# Designing a nanobody against a peptidase inhibitor family I36 protein

The target is a peptidase inhibitor family I36 protein: MRVKRVIASSAAAAALVTAGLAATAAPAEAAWTCPSTKLCAYLNLNGVGDPGEVAGNNTNLKQYAKFAGAESLYNHGTQCAVTVYSELNYGGRSYRMLRGDKVNLNGTAFWHHTYSNQWCV

Here is the starting nanobody, numbered sequentially along its chain: EVQLVESGGGLVQPGGSLTLSCAASGFTVSTYLNAWYRQAPGKKRELVAFILVDGSTYYMDSVKGRFTISRDNAKNSVYLQMNSLRAEDTAVYYCAAKPPGSSAYSWGQGTLVTVSS

Predicted structure:
């Protein structure tokens, strides 16, 4: 299974070049907003929109809409990698996200299916 | 051209019910992620509920158990059944849709729901 890391600044740089298009866009949404120490999940690729966020280990992220429907994730933890799982209770496929990793989930087992997480494993 | 038109908003007393409708054109609702968002006065627009292409439905905690999102493919429409309404549900409600994996939603113009005695 392939999980793609995303460099946050590439899309933002293009958007920040003031080609002057305050145009029609809804107010520009900051990408990859996530409180320090949290694992964040987004209903869009590239960390767009307000995140769902969790701390600590969770056996059931499916209860949180933005993890159940996750399209991208951001490990904003300060201590460890976080491992995400495609099933409840640390089951199914796993992927270890290093500190600061921003990943798009398309084409992976975690697409709309990020159901548990453990830190420091 | 993708268009979404909401209807069904209005004034309702606490504890009441409303059904919001979203008529879609320019795409087939069953091939998009469809969502309802709301924006209360002075607040950011926030997710309420969404339905995935496979039909799975998800709700934010503030509405879980009270609201139901559904899709009628024959009418190319999405609905939000709102029960047990509370004052804090007062907002403009927006229908939104995107292809899976898109970074951007298409939005309707919104329909106002006011919950007041």

All structures and binding effects here are computed rather than measured, so they may be mistaken.

1. We begin with binder Leu52 to Thr, in CDR2, and predicted affinity falls. Leucine rests against the target's His112, whereas the threonine variant cannot be placed reliably. A shorter, more polar side chain probably covers that ring less well. The starting design remains the current lead.

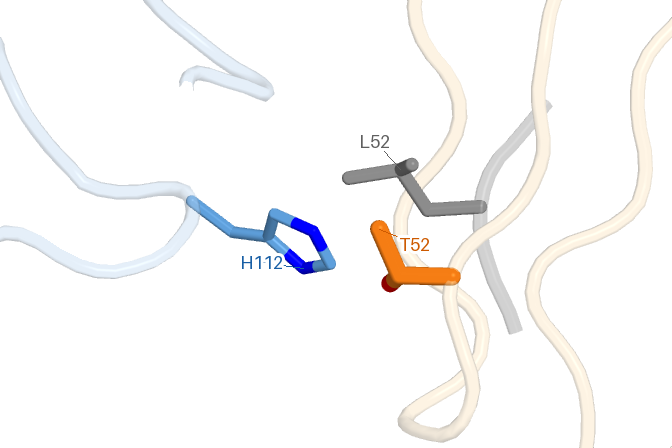
Leu52 to Thr near target His112, with the old side chain in gray, the new one in orange and target residues in blue. Only one of the repeated predictions is pictured each time, with dashes for its possible hydrogen bonds; only those that persist from model to model count as bonds in the text.

2. At the same position, Leu52 to Tyr also makes predicted affinity fall. Again there is no dependable model of the complex. Since neither a small polar group nor a large ring matches leucine, the spot beside target His112 may prefer a medium-sized aliphatic side chain.

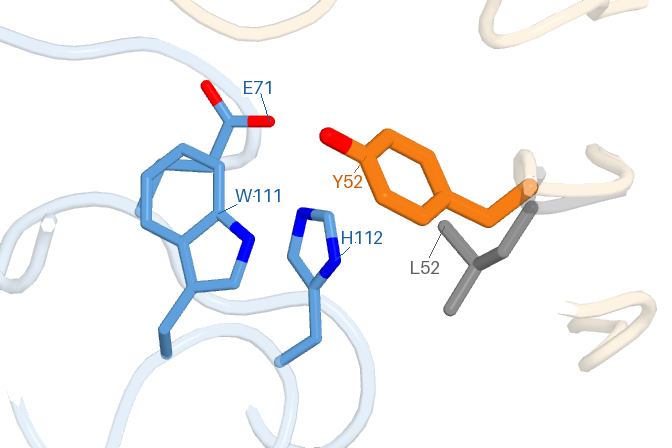
Leu52 to Tyr, overlaid on the earlier pose, with target Glu71, Trp111 and His112.

3. Next comes Phe50 to Glu, also in CDR2. Predicted affinity falls. The phenyl ring lies across the target's Leu43, Ala65 and Gly69, a largely nonpolar patch with little to compensate a buried charge. That is the likely problem, although the variant's binding mode is uncertain.

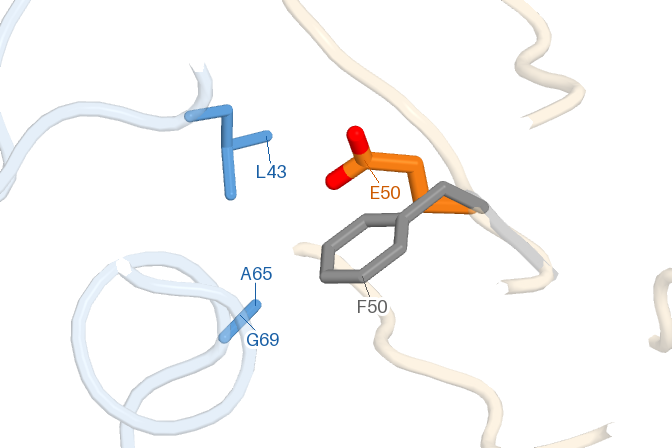
Phe50 to Glu, overlaid on the earlier pose, with target Leu43, Ala65 and Gly69.

4. With Pro100 to Ser, in CDR3, predicted affinity rises, and this variant becomes the current lead. Proline only brushes target Glu71 and Trp111, and serine only brushes Trp111, so the contacts don't explain the gain. Removing the proline ring may let the loop relax.

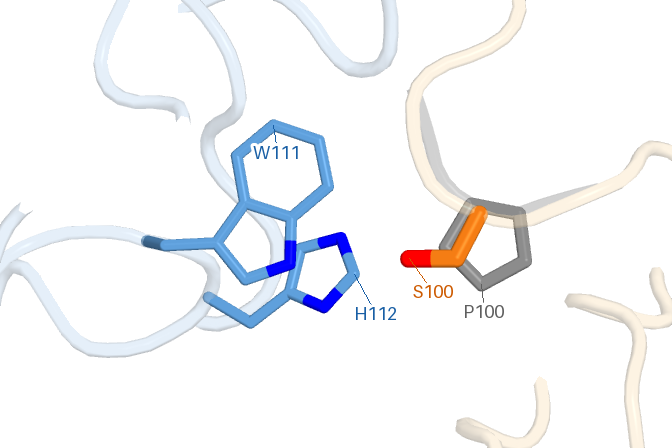
Pro100 to Ser near target Trp111 and His112, with the old binder overlaid on the new pose.

5. This step pairs Tyr59 to Leu, in CDR2, with Pro99 to Gly, in CDR3. Predicted affinity rises sharply, and both are carried forward. Tyr59 only grazes target Ala65, and Pro99 and the new residues make no lasting contact. The nanobody shifts, however: its Leu33 meets target His112, Leu52 meets target Ala68, and Asp54 forms a salt bridge with target Lys62. Meanwhile, binder Leu47 leaves target Leu43 and Lys66, and binder Tyr58 stops leaning on Lys62. The benefit seems indirect, and we cannot assign it to either substitution.

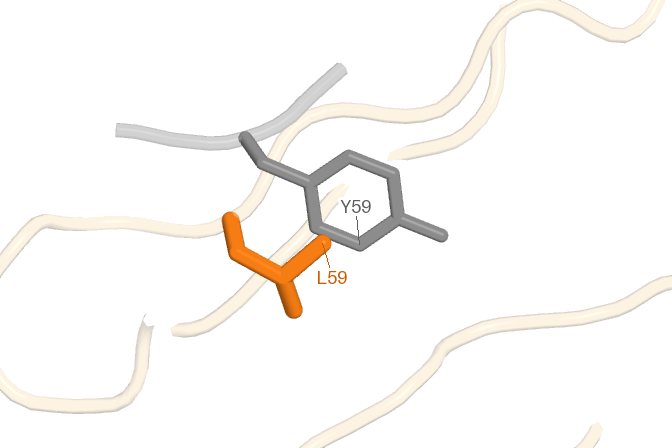
Tyr59 to Leu, with no target residue near enough to be drawn.

6. Now take Leu33 to Phe in CDR1, Ser56 to Asp in CDR2 and Ser102 to Arg in CDR3. Predicted affinity falls steeply. Phe33 keeps the contact with target His112, Asp56 turns a hydrogen bond to target Lys62 into a salt bridge, and Arg102 merely skims target Trp111. The pose moves, bringing binder Lys98 against Trp111 and taking binder Ser103 off target Leu45. Which substitution does the harm is unclear.

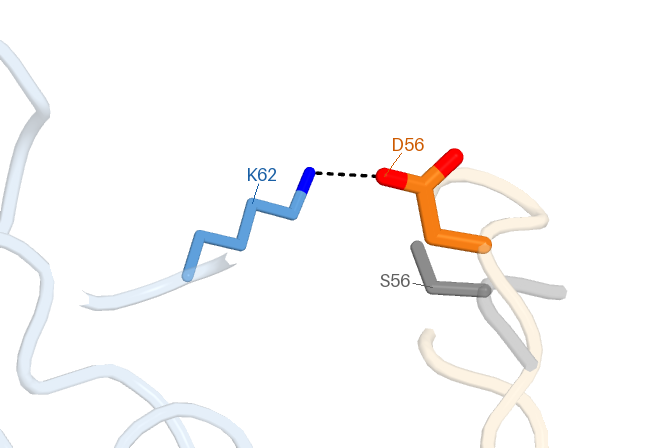
Ser56 to Asp beside target Lys62.

7. Combining Phe50 to Tyr with Ser102 to Arg brings a large fall in predicted affinity. Tyrosine preserves the ring's contacts and adds hydrogen bonds to the backbone of target Ala65 and Gly69, while Arg102 hardly reaches target Trp111. The new bonds may not repay the cost of stripping water from the hydroxyl, or the arginine may be responsible.

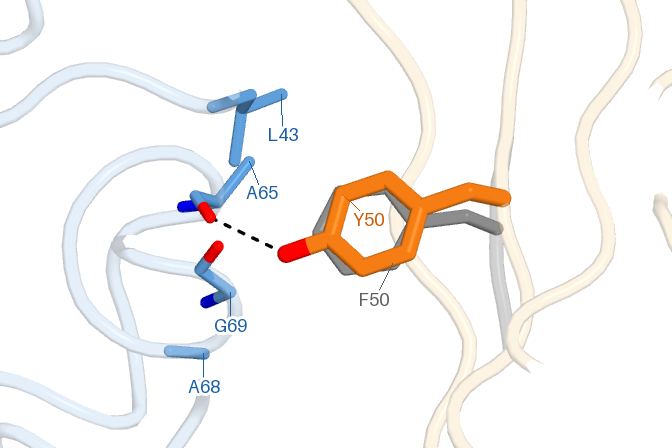
Phe50 to Tyr with target Leu43, Ala65, Ala68 and Gly69.

8. With Leu59 to Tyr, Ser102 to Arg and Tyr105 to Asp, predicted affinity holds about level, and the current lead stays. Binder positions 59 and 105 have no stable target contact before or after. In a shifted pose, Arg102 grazes target Gly107, the Gly99 backbone gains a hydrogen bond to target Trp111, and Ser103 leaves target Leu45. Gains and losses may cancel.

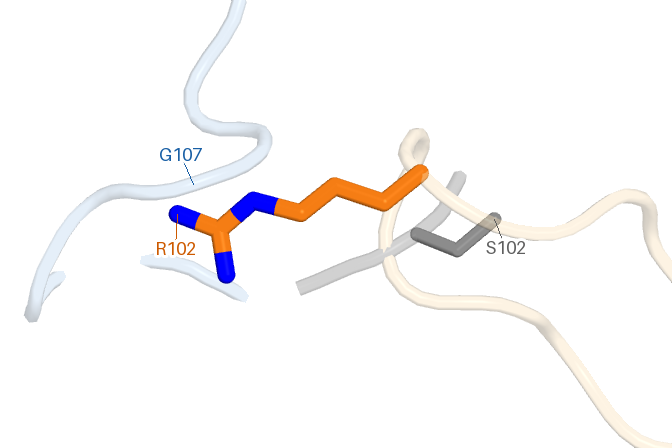
Ser102 to Arg near target Gly107, with the old binder overlaid on the new pose.

9. We turn to Ser56 to Asp plus Ser102 to Arg, and predicted affinity falls sharply. As in step 6, Asp56 pairs with target Lys62 while Arg102 scarcely meets target Trp111. So a large loss occurs even without Phe33, and despite an attractive-looking charge pair.

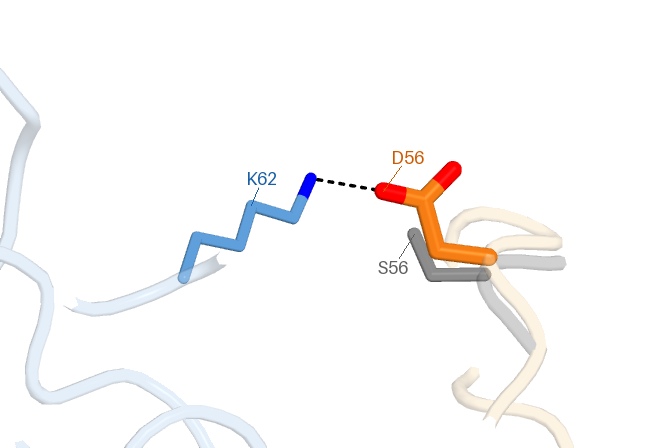
Ser56 to Asp with target Lys62.

10. Phe50 to Leu arrives with Ser56 to Met, and predicted affinity falls. Leucine still covers target Leu43 and Ala65 but misses Gly69. Methionine lies against target Lys62 without serine's hydrogen bond. Either loss could matter, and a new salt bridge from binder Lys44 to target Asp50, plus contact between binder Tyr58 and target Gln63, apparently fails to compensate.

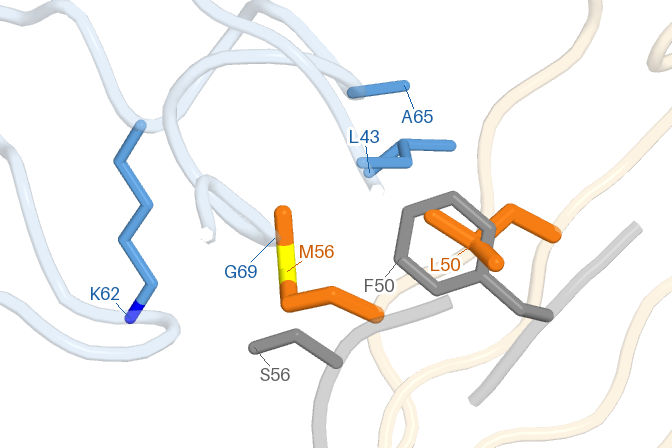
Phe50 to Leu and Ser56 to Met with target Leu43, Lys62, Ala65 and Gly69.

11. Here the substitutions are Leu33 to Phe, Lys98 to Arg and Ser102 to Tyr. Predicted affinity falls. Lys98, in CDR3, makes a salt bridge with target Glu71 and a hydrogen bond to the backbone of target Leu43. Arginine keeps the bridge but loses that bond, lying against target Trp111 and His112 instead. Phe33 stays on His112, and Tyr102 is peripheral. As the pose shifts, binder Tyr105 bonds to Glu71 and binder Ser103 leaves target Leu45. Arginine's broader tip may fit less well, though this step doesn't isolate it.

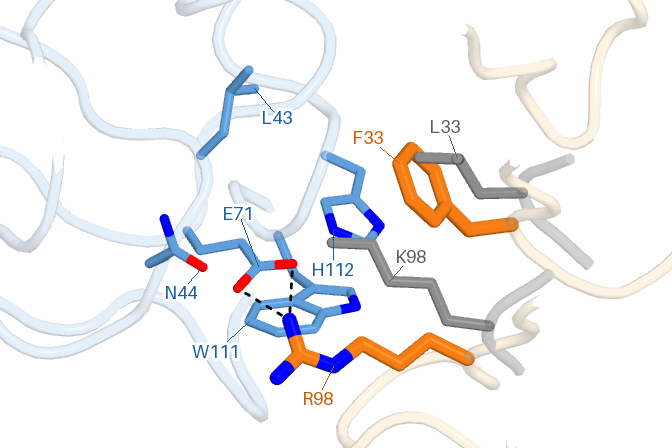
Lys98 to Arg and Leu33 to Phe with target Leu43, Asn44, Glu71, Trp111 and His112.

12. When Ser56 to Asp comes alone, predicted affinity falls. Asp56 gains a salt bridge with target Lys62, but binder Asp54 loses its own. The neighboring carboxylates appear to compete for the lysine, which neutral serine can share with Asp54. The fall is smaller than in step 9, suggesting that Arg102 adds a cost there.

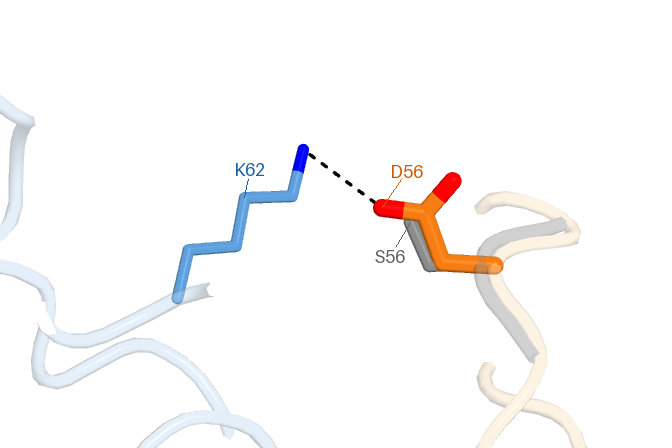
Ser56 to Asp next to target Lys62.

13. Leu52 to Tyr with Ser103 to His makes predicted affinity fall a long way, leaving no trustworthy pose. In the current lead, Leu52 sits against target Ala68, while Ser103, in CDR3, touches target Leu45 and hydrogen-bonds to target Glu71. Either ring could crowd its site, and step 2 already casts suspicion on tyrosine.

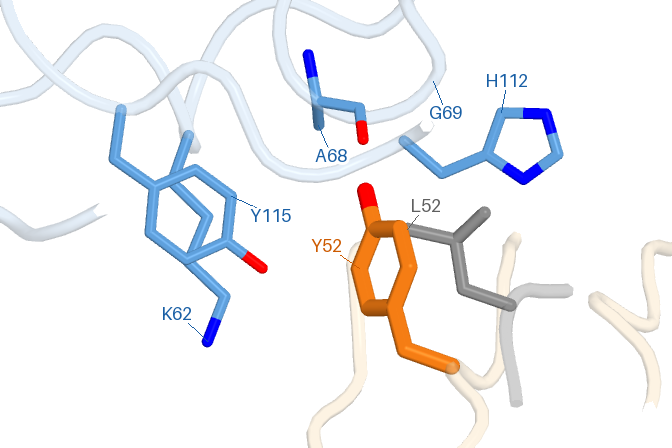
Leu52 to Tyr with target Lys62, Ala68, Gly69, His112 and Tyr115.

14. Consider Ser56 to Glu, Tyr58 to Phe and Gly101 to Val. Predicted affinity falls heavily, and the complex is too uncertain to read. Glutamate might compete for target Lys62 as aspartate seems to. Phenylalanine lacks the hydroxyl that probably bonds Tyr58 to that lysine's backbone. Valine restricts CDR3 where glycine passes lightly over target Asn106 and Trp111. Any of these could contribute.

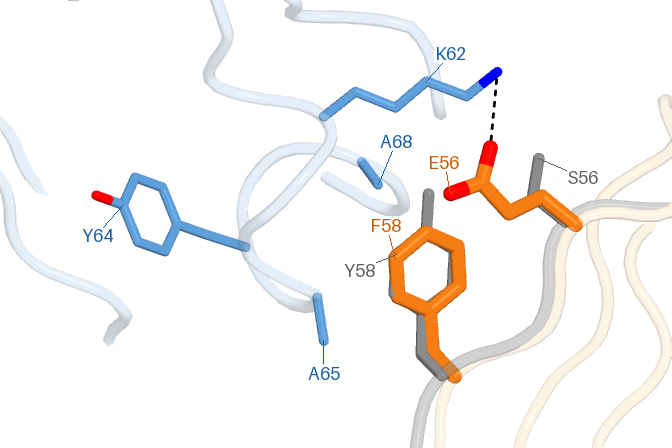
Tyr58 to Phe and Ser56 to Glu with target Lys62, Tyr64, Ala65 and Ala68.

15. Leu52 to Arg, Tyr58 to Phe and Ser102 to Asn together produce a steep fall in predicted affinity. Without a reliable pose, we reason from the old contacts. Arginine would bring charge beside the target's nonpolar Ala68, and the Tyr58 hydroxyl is missing again. Ser102 has little contact to lose.

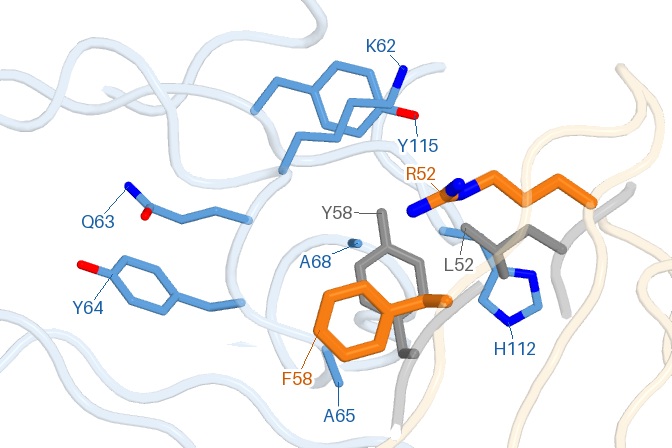
Tyr58 to Phe and Leu52 to Arg with target residues including Lys62, Ala65, Ala68 and His112.

16. With the single substitution Lys98 to Trp, predicted affinity falls sharply. The variant finds no convincing placement. A bulky, neutral indole cannot replace lysine's salt bridge to target Glu71 and is unlikely to keep its bond to the target's Leu43 backbone, so this site probably needs a slender, positive side chain.

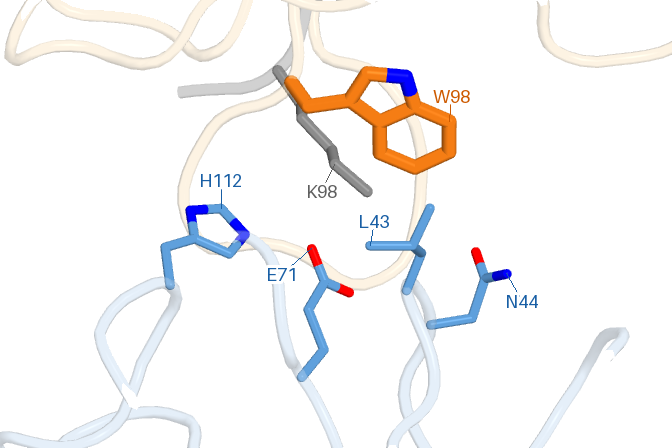
Lys98 to Trp, overlaid on the earlier pose, with target Leu43, Asn44, Glu71 and His112.

17. Now take Leu33 to Phe, Ser102 to Arg and Tyr105 to Asp. Predicted affinity rises, and all three enter the current lead. Phe33 stays against target His112, while Arg102 settles on target Gly107 and hydrogen-bonds to its backbone. The pose shifts: framework residues Leu47 and Met60 meet target Leu43, the Gly99 backbone bonds to target Trp111, and Ser103 leaves target Leu45. Arg102 approaches Gly107 only here and in step 8, both with Asp105, so the aspartate may help arrange CDR3. No variant isolates that effect.

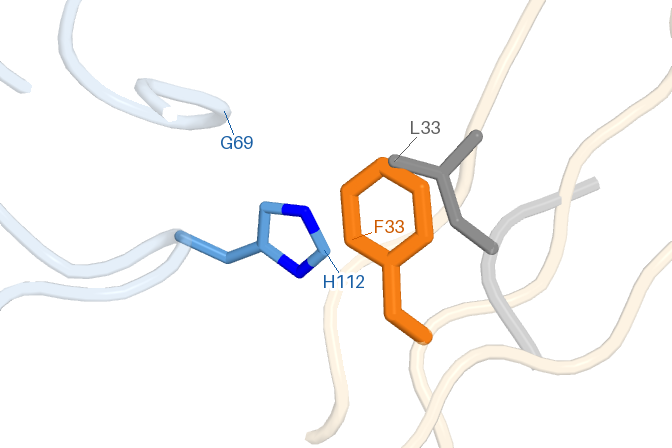
Leu33 to Phe with target Gly69 and His112.

18. For Lys98 to Asn with Ser100 to Leu, predicted affinity falls greatly. The short, neutral asparagine loses the salt bridge to target Glu71, and Leu100 lacks the backbone-to-backbone hydrogen bond that Ser100 makes with target Gly107. Binder Gly99 also loses its bond to target Trp111, and Arg102 no longer rests on Gly107, suggesting that the loop's contacts depend on one another.

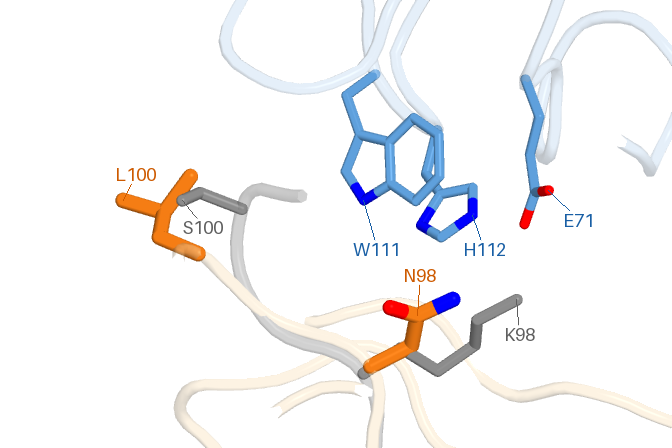
Ser100 to Leu and Lys98 to Asn with target Glu71, Trp111 and His112.

19. This step joins Phe33 to Ile with Ser100 to Glu, and predicted affinity falls steeply. Isoleucine still reaches target His112, but Glu100 loses the backbone bond to target Gly107, and Arg102 no longer lies against that glycine. Binder Lys44 and Ser56 also lose their links to target Glu29 and Lys62, respectively. As in step 18, a larger residue at 100 may disturb the loop, though its companion could share the blame.

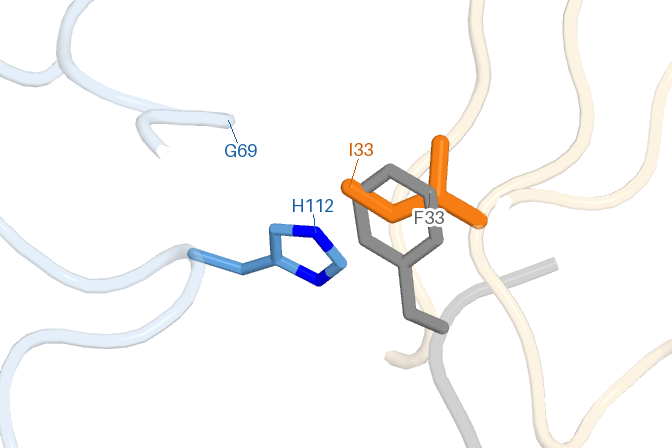
Phe33 to Ile with target Gly69 and His112.

The best design overall comes from step 17. It carries Leu33 to Phe, Tyr59 to Leu, Pro99 to Gly, Pro100 to Ser, Ser102 to Arg and Tyr105 to Asp. Its predicted affinity is far above that of the start, and its interface is modelled with confidence.

Here is its sequence: EVQLVESGGGLVQPGGSLTLSCAASGFTVSTYFNAWYRQAPGKKRELVAFILVDGSTYLMDSVKGRFTISRDNAKNSVYLQMNSLRAEDTAVYYCAAKGSGRSADSWGQGTLVTVSS

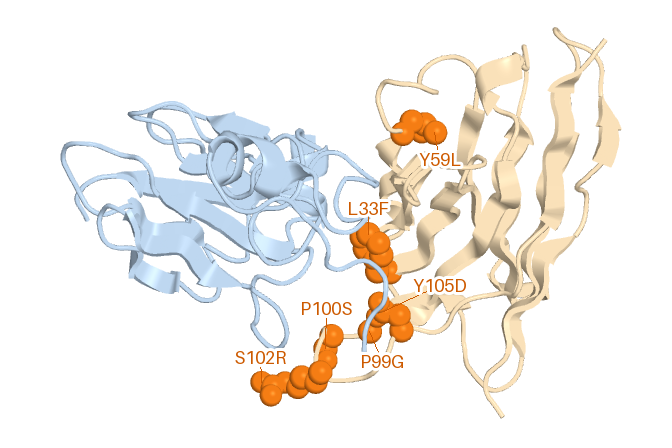
The whole final complex, with the target in pale blue, the binder in pale orange and side chains that differ from the start as orange spheres.

So what does this target want? The predictions favor nonpolar cover: binder Phe50 over target Leu43, Ala65 and Gly69, supported by framework Leu47 and Met60, with Leu52 against target Ala68 and a hydrophobic residue at 33 against target His112. They also favor polar anchors, with Lys98 paired to target Glu71, and Asp54, Ser56 and Tyr58 gathered around target Lys62.

In CDR3, the predictions favor small residues in place of proline at 99 and 100, whose backbones bond to target Trp111 and Gly107. Arg102 is favored only in combination with Phe33 and Asp105. They argue against an acid at 50, threonine or tyrosine at 52, a competing acid at 56, replacing Lys98 and, less certainly, enlarging Ser100 or removing the Tyr58 hydroxyl.